Editing a minibinder against an AAA-type ATPase core domain protein

The target is an ATPase AAA-type core domain-containing protein from the Bacteroidota/Chlorobiota group.

Target sequence: MTPSPSSPDGTGSGVVSPPSVPYGTGAFQQRLDELLDDGRTGDGVRVLFYGGPQEKRQEALGTLARYENGNVHQFRVPSLLNEYRMQTQNSLRKAFDHAAEERALLYFDEIGSLVAHDHADASEDSAQTAAPTATEYFSDRVDAYPEVVVLGLARPQSLDWAAGMVDLVVRFE

Starting minibinder: GLRIRARANGKIPLRIAFDEDLEKDDEFYIPIKASDPDADELFESVRASLAERGIEVERDDSRGILKLRVIN

Folding the sequences together gives this model.
């Protein structure tokens, strides 16, 4: 005899996960339609594309772009990183600002590199800096982005961090 | 960084922003299926924009999505 699973809140469990669906299924399509409808309120929509080869994530990105208005700004996060923390934040700021100006669907691929980059920065003598880390700044900007932002991640090492930033996870094979 | 604006019949404006220069043999994706009827026009728009900067690219459809490679 199995008791009904609790779904009232995540407060007692300490784990809150967004919905997760396989790419290319009816569940994927239904969840995407629901999120895009909610995003019309100006709260933004945040999606994680997890796994698969880049080609599959790009295919999904193209499908999503047709639902919006086809205006896509995409970046590979390693291309934005700089050994100087302020330059990395500046590159991230410009990417978000330019996309917001054009109300673009914003895509960042390989976001796990931010975590690796912050570990490298932490080994420098910057312990007294009050400025946010690259991952902290990125997370804040993702949360504040008013349109659609999509994050790409191929490997599991940063999955918990990435999933914590989004409203939906789309899994690729 | 390099910014490319591309359109197919005005329906899919695409901007690709890079913070690094493109070099010979670099590859990047345009998020459209290679079989999409708009893919040829979108490729030509991207190709022409890159050519203005002296960057030549060739198209690779083998993965089913529009993929470009810098050849100079």
């Amino acid at each position: 005899m199995t008791p009904s699973p609790s779904s009232p809140d995540g407060t007692g469990s300490g784990v809150v996960s967004p919905p997760s669906v396989p790419y290319g299924t009816g569940a994927f399509q239904q969840r995407l339609d629901e999120l895009l409808d909610d995003g019309r309120t100006g709260d933004g929509v945040r999606v994680l594309f997890y796994g698969g080869p880049q080609e599959k994530r790009q295919e999904a990105l193209g499908t999503l772009a047709r639902y919006e208005n086809g205006n896509v700004h995409q970046f590979r996060v390693p291309s934005l990183l700089n050994e100087y923390r302020m330059q990395t934040q500046n590159s991230l700021r410009k990417a978000f600002d330019h996309a917001a100006e054009e109300r673009a669907l914003l895509y960042f691929d390989e976001i796990g590199s931010l975590v690796a980059h912050d570990h490298a920065d932490a080994s420098e003598d910057s312990a007294q800096t009050a400025a946010p880390t690259a991952t902290e700044y990125f997370s804040d900007r993702v949360d504040a982005y008013p349109e659609v932002v999509v994050l790409g991640l191929a490997r599991p090492q940063s999955l918990d961090w990435a999933a914590g930033m989004v409203d939906l996870v789309v899994r690729f094979e | 960084g390099l910014r490319i604006r591309a359109r197919a019949n005005g329906k899919i404006p695409l901007r690709i922003a890079f913070d690094e220069d493109l070099e010979k043999d670099d590859e990047f994706y345009i998020p459209i299926k290679a079989s999409d009827p708009d893919a040829d026009e979108l490729f030509e728009s991207v190709r022409a924009s890159l050519a203005e900067r002296g960057i030549e690219v060739e198209r690779d459809d083998s993965r089913g999505i529009l993929k470009l490679r810098v050849i100079n």

Every structure and outcome here is a computer prediction, and none rests on a binding measurement.

Design 1. We begin with Ala17Leu/Asp25Gly/Asp26Ser/Arg63Gly, which ranks better than the starting binder. Position 17 lies on the binder's second strand, where alanine touches the target's Phe75. Leucine keeps that contact, reaches target His73, and makes backbone hydrogen bonds with target Val72 and Gln74, pairing strand with strand. Positions 25 and 26, on the third strand, have no lasting hold on the target before or after, while the loop edit at 63 gives up packing and a salt bridge with target Glu55. Better strand pairing is a plausible source of the gain, though we cannot separate the edits. All four go forward in the template, the best design so far, against which we judge the next.

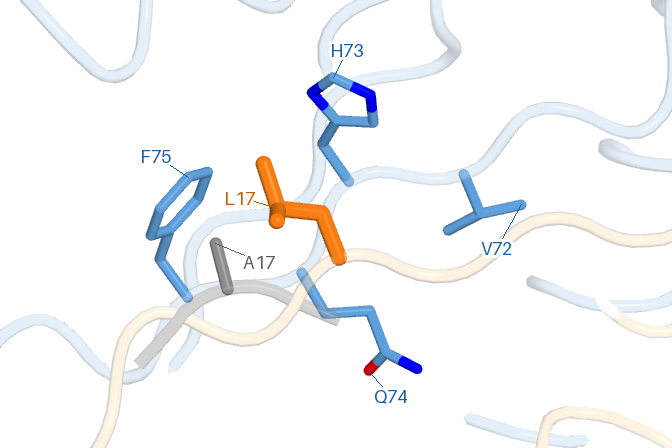
Ala17Leu beside Val72, His73, Gln74 and Phe75, with the old side chain in gray, the new one in orange and target residues in blue. Here and below, any dashes link polar atoms that lie close in one sampled model; some don't hold up in repeat predictions, and the text doesn't count them.

Design 2. With Ile12Val/Tyr29Phe/Asp36Ala/Ile65Tyr, the binder ranks far worse. The prediction no longer places it reliably, so we can read only the old contacts. Binder Tyr29, on the third strand, rests against the target helix at Gln54, Glu55 and Gln58 and hydrogen-bonds to Glu55; phenylalanine lacks the hydroxyl for such a bond. In the binder's loops, alanine cannot keep Asp36's salt bridge to target Arg66, and tyrosine adds bulk where Ile65 meets target Glu55, Gln58 and Glu59. Ile12 only grazes the target. Any of these edits might contribute, and none is kept.

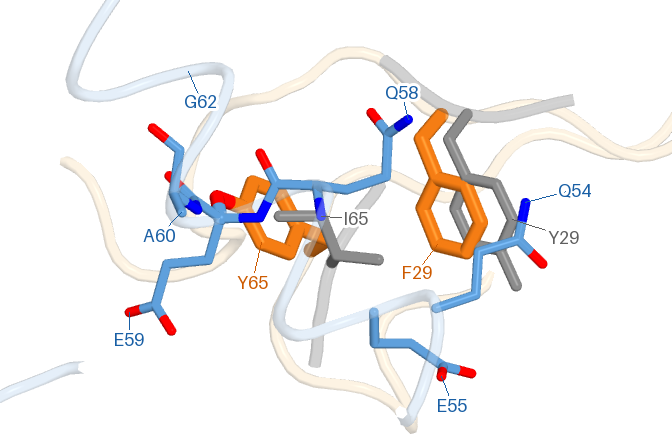
Tyr29Phe and Ile65Tyr, with target Gln54, Glu55, Gln58, Glu59, Ala60 and Gly62.

Design 3. Leu17Asn/Glu20Thr/Lys33Arg ranks about level with the template. Asparagine at 17 preserves the backbone pairing and trades contact with target Phe75 for a hydrogen bond to His73. Further along the strand, threonine at 20 loses glutamate's salt bridge to target Arg76 and its hydrogen bond to Ser79. Arginine at loop position 33 pairs with target Glu59 just as lysine does. Either these changes matter little or they offset one another, and the template stays.

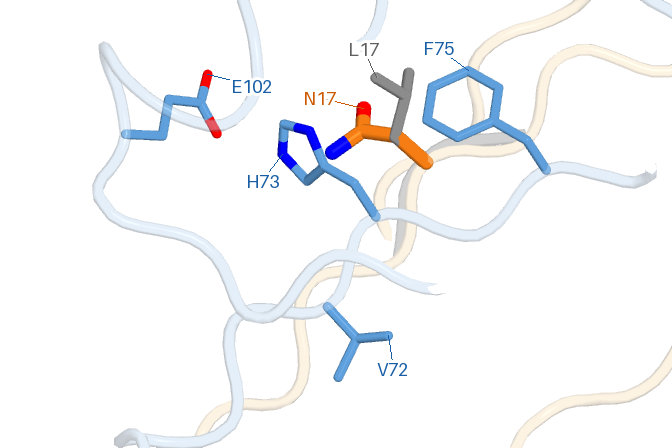
Leu17Asn, with target Val72, His73, Phe75 and Glu102.

Design 4. Next comes Ile12Leu/Leu17Phe/Tyr29Trp, and again the ranking hardly moves. Position 12 goes from a glancing contact to no steady one. Phenylalanine at 17 keeps leucine's contacts and extends to target His98. Tryptophan at 29 covers the same stretch of target helix as tyrosine and retains the backbone hydrogen bond to Gln74, but loses the bond to Glu55. So that bond seems dispensable, at least in this combination. Position 17 has now accepted quite different side chains, which suggests that its backbone does much of the work. We keep the template.

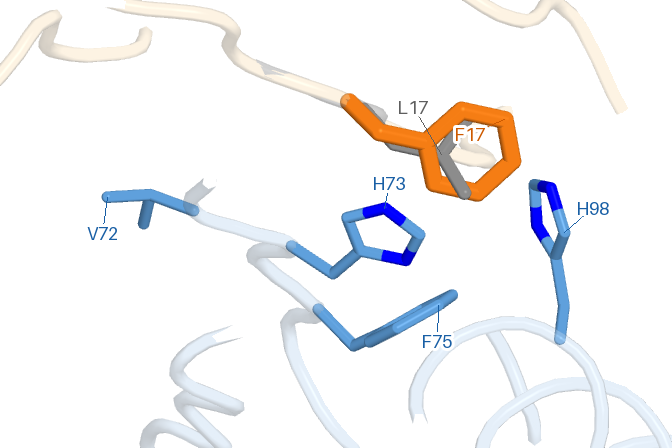
Leu17Phe, with target Val72, His73, Phe75 and His98.

Design 5. The single edit Pro31Tyr ranks far worse. In the template, this loop proline sits against Gln58 and Leu61 of the target helix; with tyrosine, no dependable binding arrangement emerges. Proline is compact and restricts the backbone, so a large aromatic ring may crowd the helix, or the loop may lose its shape. Here the loss belongs to one position, and the proline stays.

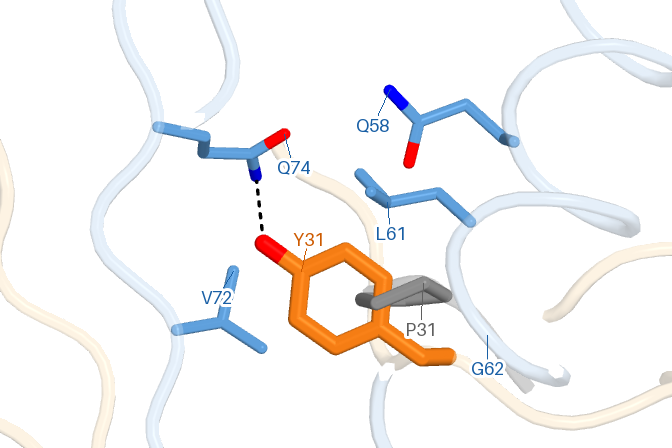
Pro31Tyr, with target Gln58, Leu61, Gly62, Val72 and Gln74.

Design 6. Ile12Leu/Arg15Val/Ile65Asn also ranks far worse, and the binder's placement becomes uncertain. Binder Arg15, on the second strand, makes backbone hydrogen bonds with target Gly70 and Val72 and leans on Asn71. Valine could in principle keep those bonds, but it has neither the reach nor the charge. Asparagine at 65 puts a polar amide where a hydrocarbon side chain lies against the target helix. Since Ile12Leu is tolerated in design 4, suspicion falls on the other two edits, without telling us which. We discard the set.

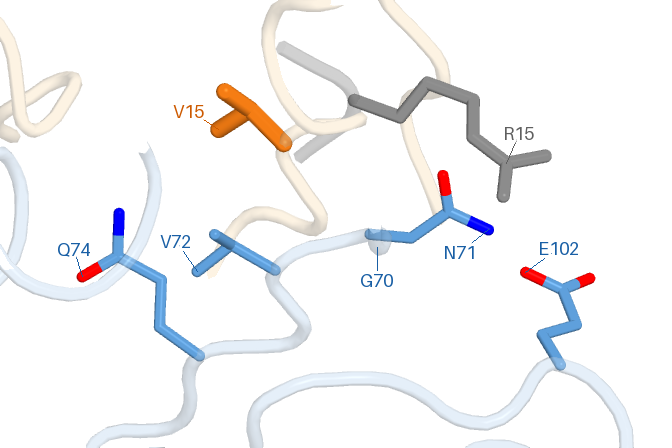
Arg15Val, with target Gly70, Asn71, Val72, Gln74 and Glu102.

Design 7. For Leu14Glu/Glu20Arg/Pro31Val, the ranking is far worse, with no trustworthy complex to inspect. Glutamate brings a charge to the strand position where binder Leu14 contacts the target's hydrophobic Val72. Arginine at 20 turns an attraction to target Arg76 into a likely repulsion. Valine removes the proline ring beside target Gln58 and Leu61. Each is a reasonable suspect, and none goes forward.

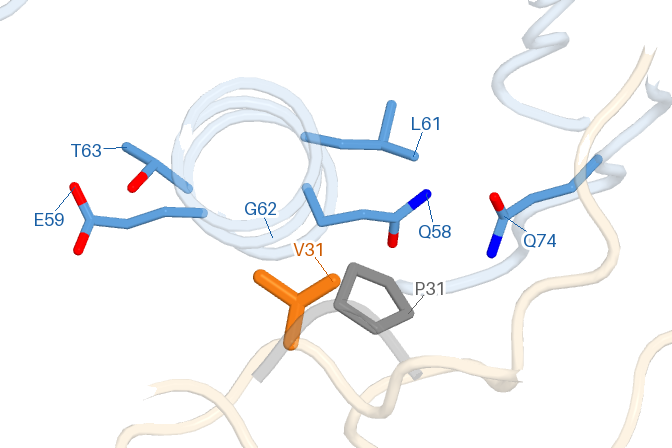
Pro31Val, with the variant laid onto the earlier design's pose, beside target Gln58, Glu59, Leu61, Gly62, Thr63 and Gln74.

Design 8. Phe18Leu, on its own, ranks much the same as the template. On the binder's second strand, phenylalanine only brushes target Gln74, whereas leucine settles against it. Binder Leu14 also picks up a contact with target Gly70. The aromatic ring appears unnecessary, but the added contacts bring no clear advantage, so the template is unchanged.

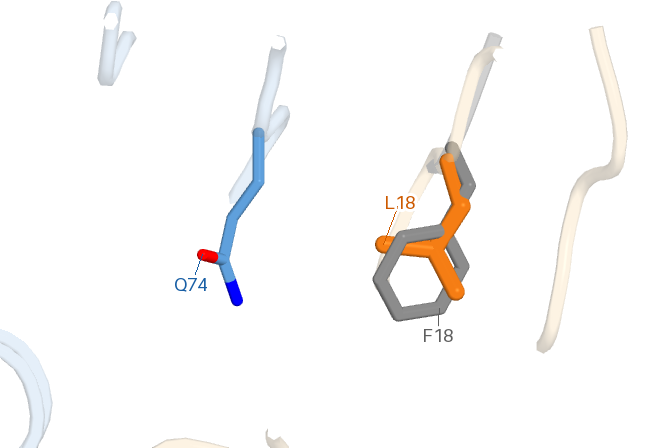
Phe18Leu, with target Gln74.

Design 9. Pro31Met ranks far worse. Methionine is hydrophobic and flexible, and might be expected to adapt to target Gln58 and Leu61, yet the prediction cannot settle on how the two proteins meet. Tyrosine and methionine have each lost alone here, and valine has lost in company. The simplest inference is that the site needs proline's compact ring or its backbone constraint, and we retain it.

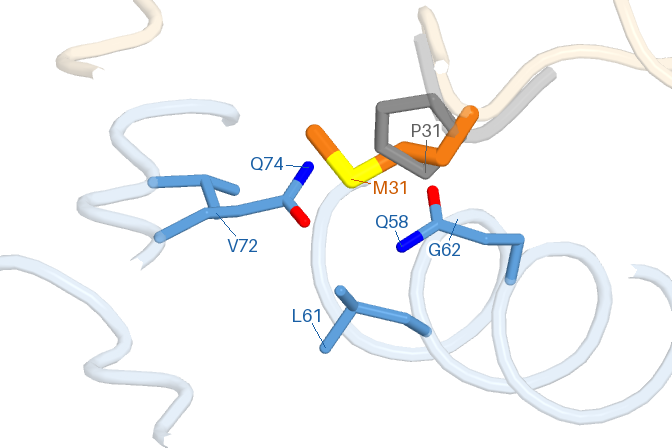
Pro31Met, with target Gln58, Leu61, Gly62, Val72 and Gln74.

Design 10. One residue earlier in that loop, Ile30Ser ranks far worse too, and leaves no reliable model of the complex. Isoleucine makes only a marginal contact with target Gln58, so the contacts do not explain a loss this large. Perhaps its hydrophobic side chain supports the binder's own fold and holds the neighboring Tyr29 and Pro31 in position, which a small polar serine could not do. Isoleucine stays.

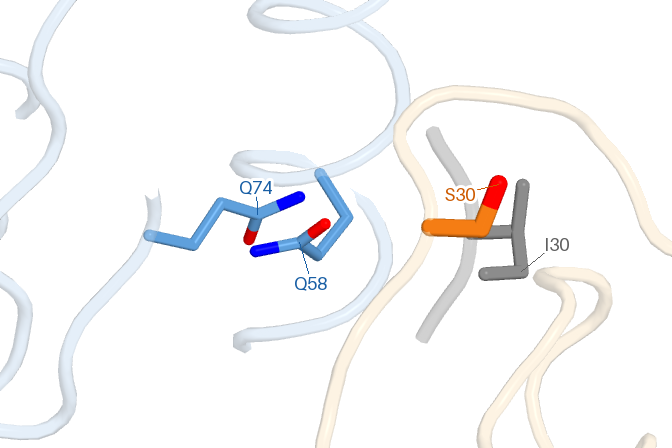
Ile30Ser, with target Gln58 and Gln74.

Design 11. The combination Arg3Asn/Leu14Asn/Ile65Gly ranks worse, although this time we can see the new contacts. On the binder's first strand, Arg3 has a salt bridge to target Glu102, which asparagine scarcely reaches. Asparagine at 14 leaves target Val72 and only skims Gly70 and Asn71. Glycine at 65, having no side chain, reduces the contact with the target helix to a light touch on Glu55. The interface thins at every edited site, which probably accounts for the decline, and we stay with the template.

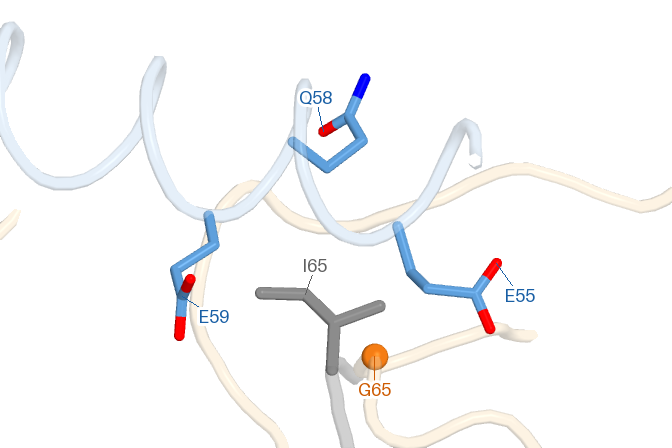
Ile65Gly, with target Glu55, Gln58 and Glu59.

Design 12. Arg3Gln/Leu14Lys/Ile16Leu/Ile65Leu ranks far worse, and the binder has no convincing placement. Glutamine removes the charge that pairs with target Glu102, and lysine introduces one beside target Val72. The other edits look mild, but moving the branch point from isoleucine to leucine changes both shape and backbone preference. That could matter at strand position 16, which just reaches target Val72 and Gln74, or at 65 against the helix. We cannot apportion the loss, and all four are dropped.

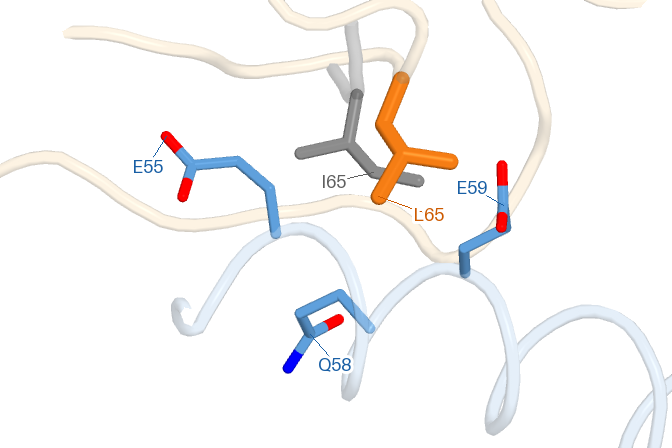
Ile65Leu, with target Glu55, Gln58 and Glu59.

Design 13. Now we try Phe18Leu/Ile32Val/Ile65Val, and it ranks better. Leucine at 18 again lies against target Gln74. Loop position 32 only grazes target Arg66 with either side chain. Valine at 65 keeps contact with target Glu55 and Glu59 while releasing Gln58, and binder Lys67 gains a salt bridge to Glu55. Because Phe18Leu alone makes little difference, the gain probably involves one or both valines. Unlike the other replacements at 65, valine keeps isoleucine's branching next to the backbone, which may suit this spot. This becomes the template.

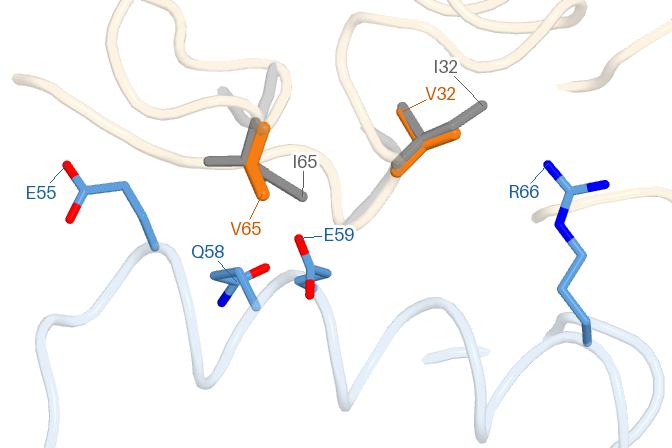
Ile65Val and Ile32Val, with target Glu55, Gln58, Glu59 and Arg66.

Design 14. Arg5Val, a lone edit on the first strand, ranks better still. Arginine has a salt bridge with target Glu102, and valine makes no lasting target contact at all. But binder Arg15 now pairs with Glu102, and binder Ile16 closes onto target Val72, while the bridge from Lys67 to target Glu55 disappears. Valine favors strands, and it may also relieve crowding among the arginines near Glu102. Whatever the mechanism, removing a salt bridge can improve a prediction, and we carry Val5 into the template.

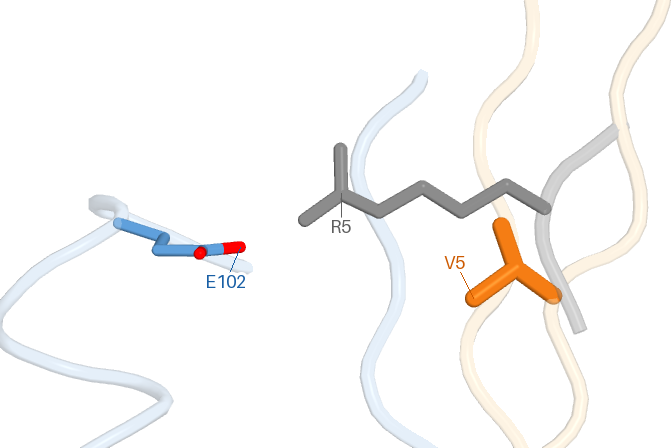
Arg5Val, with target Glu102.

Design 15. Arg15Thr/Glu20Thr/Lys67Tyr ranks worse. Threonine at 15 keeps the backbone bonds to target Gly70 and Val72 but loses the salt bridge to Glu102, which binder Arg3 takes up. Threonine at 20 loses the bridge to target Arg76, and strand position 67 gives up its faint contact with target Glu55. Elsewhere, binder Asp19 and Pro31 gain contacts, but Leu14 and Asp38 let go of target Arg66, and Ile16 leaves Val72. Glu20Thr is tolerated in design 3, on the earlier template, so the loss of Arg15 is a plausible contributor, though it is not isolated. These edits are not kept.

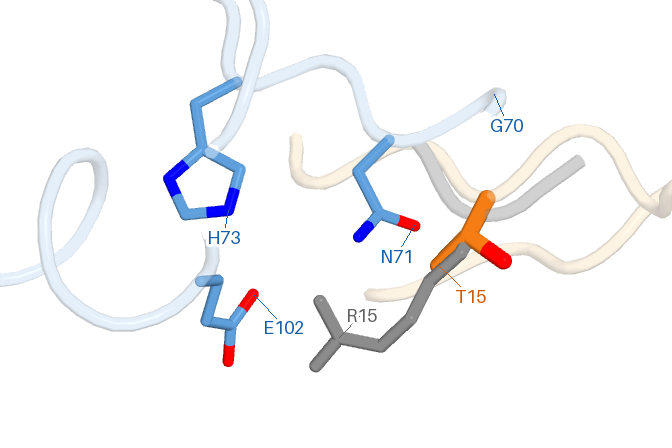
Arg15Thr, with target Gly70, Asn71, His73 and Glu102.

The best overall is design 14, which ranks far better than the start and has a confidently predicted interface. It carries Arg5Val/Ala17Leu/Phe18Leu/Asp25Gly/Asp26Ser/Ile32Val/Arg63Gly/Ile65Val.

Final minibinder: GLRIVARANGKIPLRILLDEDLEKGSEFYIPVKASDPDADELFESVRASLAERGIEVERDDSGGVLKLRVIN

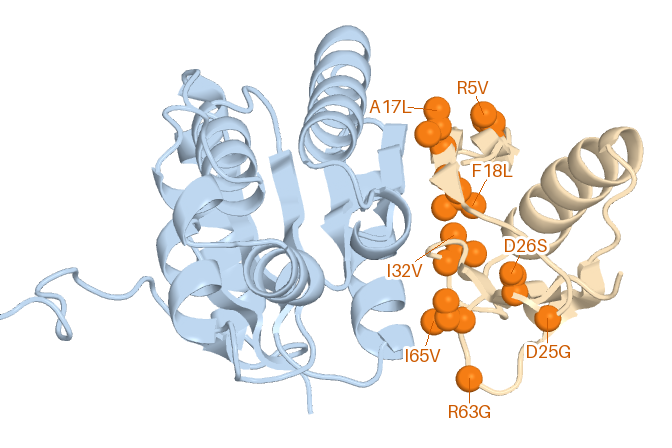
The whole final complex, with the target in pale blue, the binder in pale orange and the side chains that differ from the start as orange spheres.

So what does this target want? The predictions favor a binder strand that pairs through the backbones of positions 15, 17 and 19 with target Gly70, Val72 and Gln74. Along it, they favor hydrophobic side chains at 14 and 16, while 17 accepts leucine, asparagine or phenylalanine, and 18 either leucine or phenylalanine. Against the target helix, the preferred binder has a large aromatic residue at 29, proline at 31 and a compact, branched valine at 65, with isoleucine at 30 probably providing support.

Around this core, the favored design matches charges: binder Arg15 with target Glu102, Glu20 with Arg76, lysine or arginine at 33 with Glu59, and Asp36 and Asp38 with Arg66. Not every salt bridge earns its place, since valine outranks arginine at 5. The clearest things to avoid are replacing Pro31 and putting serine at 30. With less certainty, because those edits come in groups, the predictions also discourage polar or charged residues at 14, shortening Arg15, a positive charge at 20, and anything at 65 other than valine or isoleucine.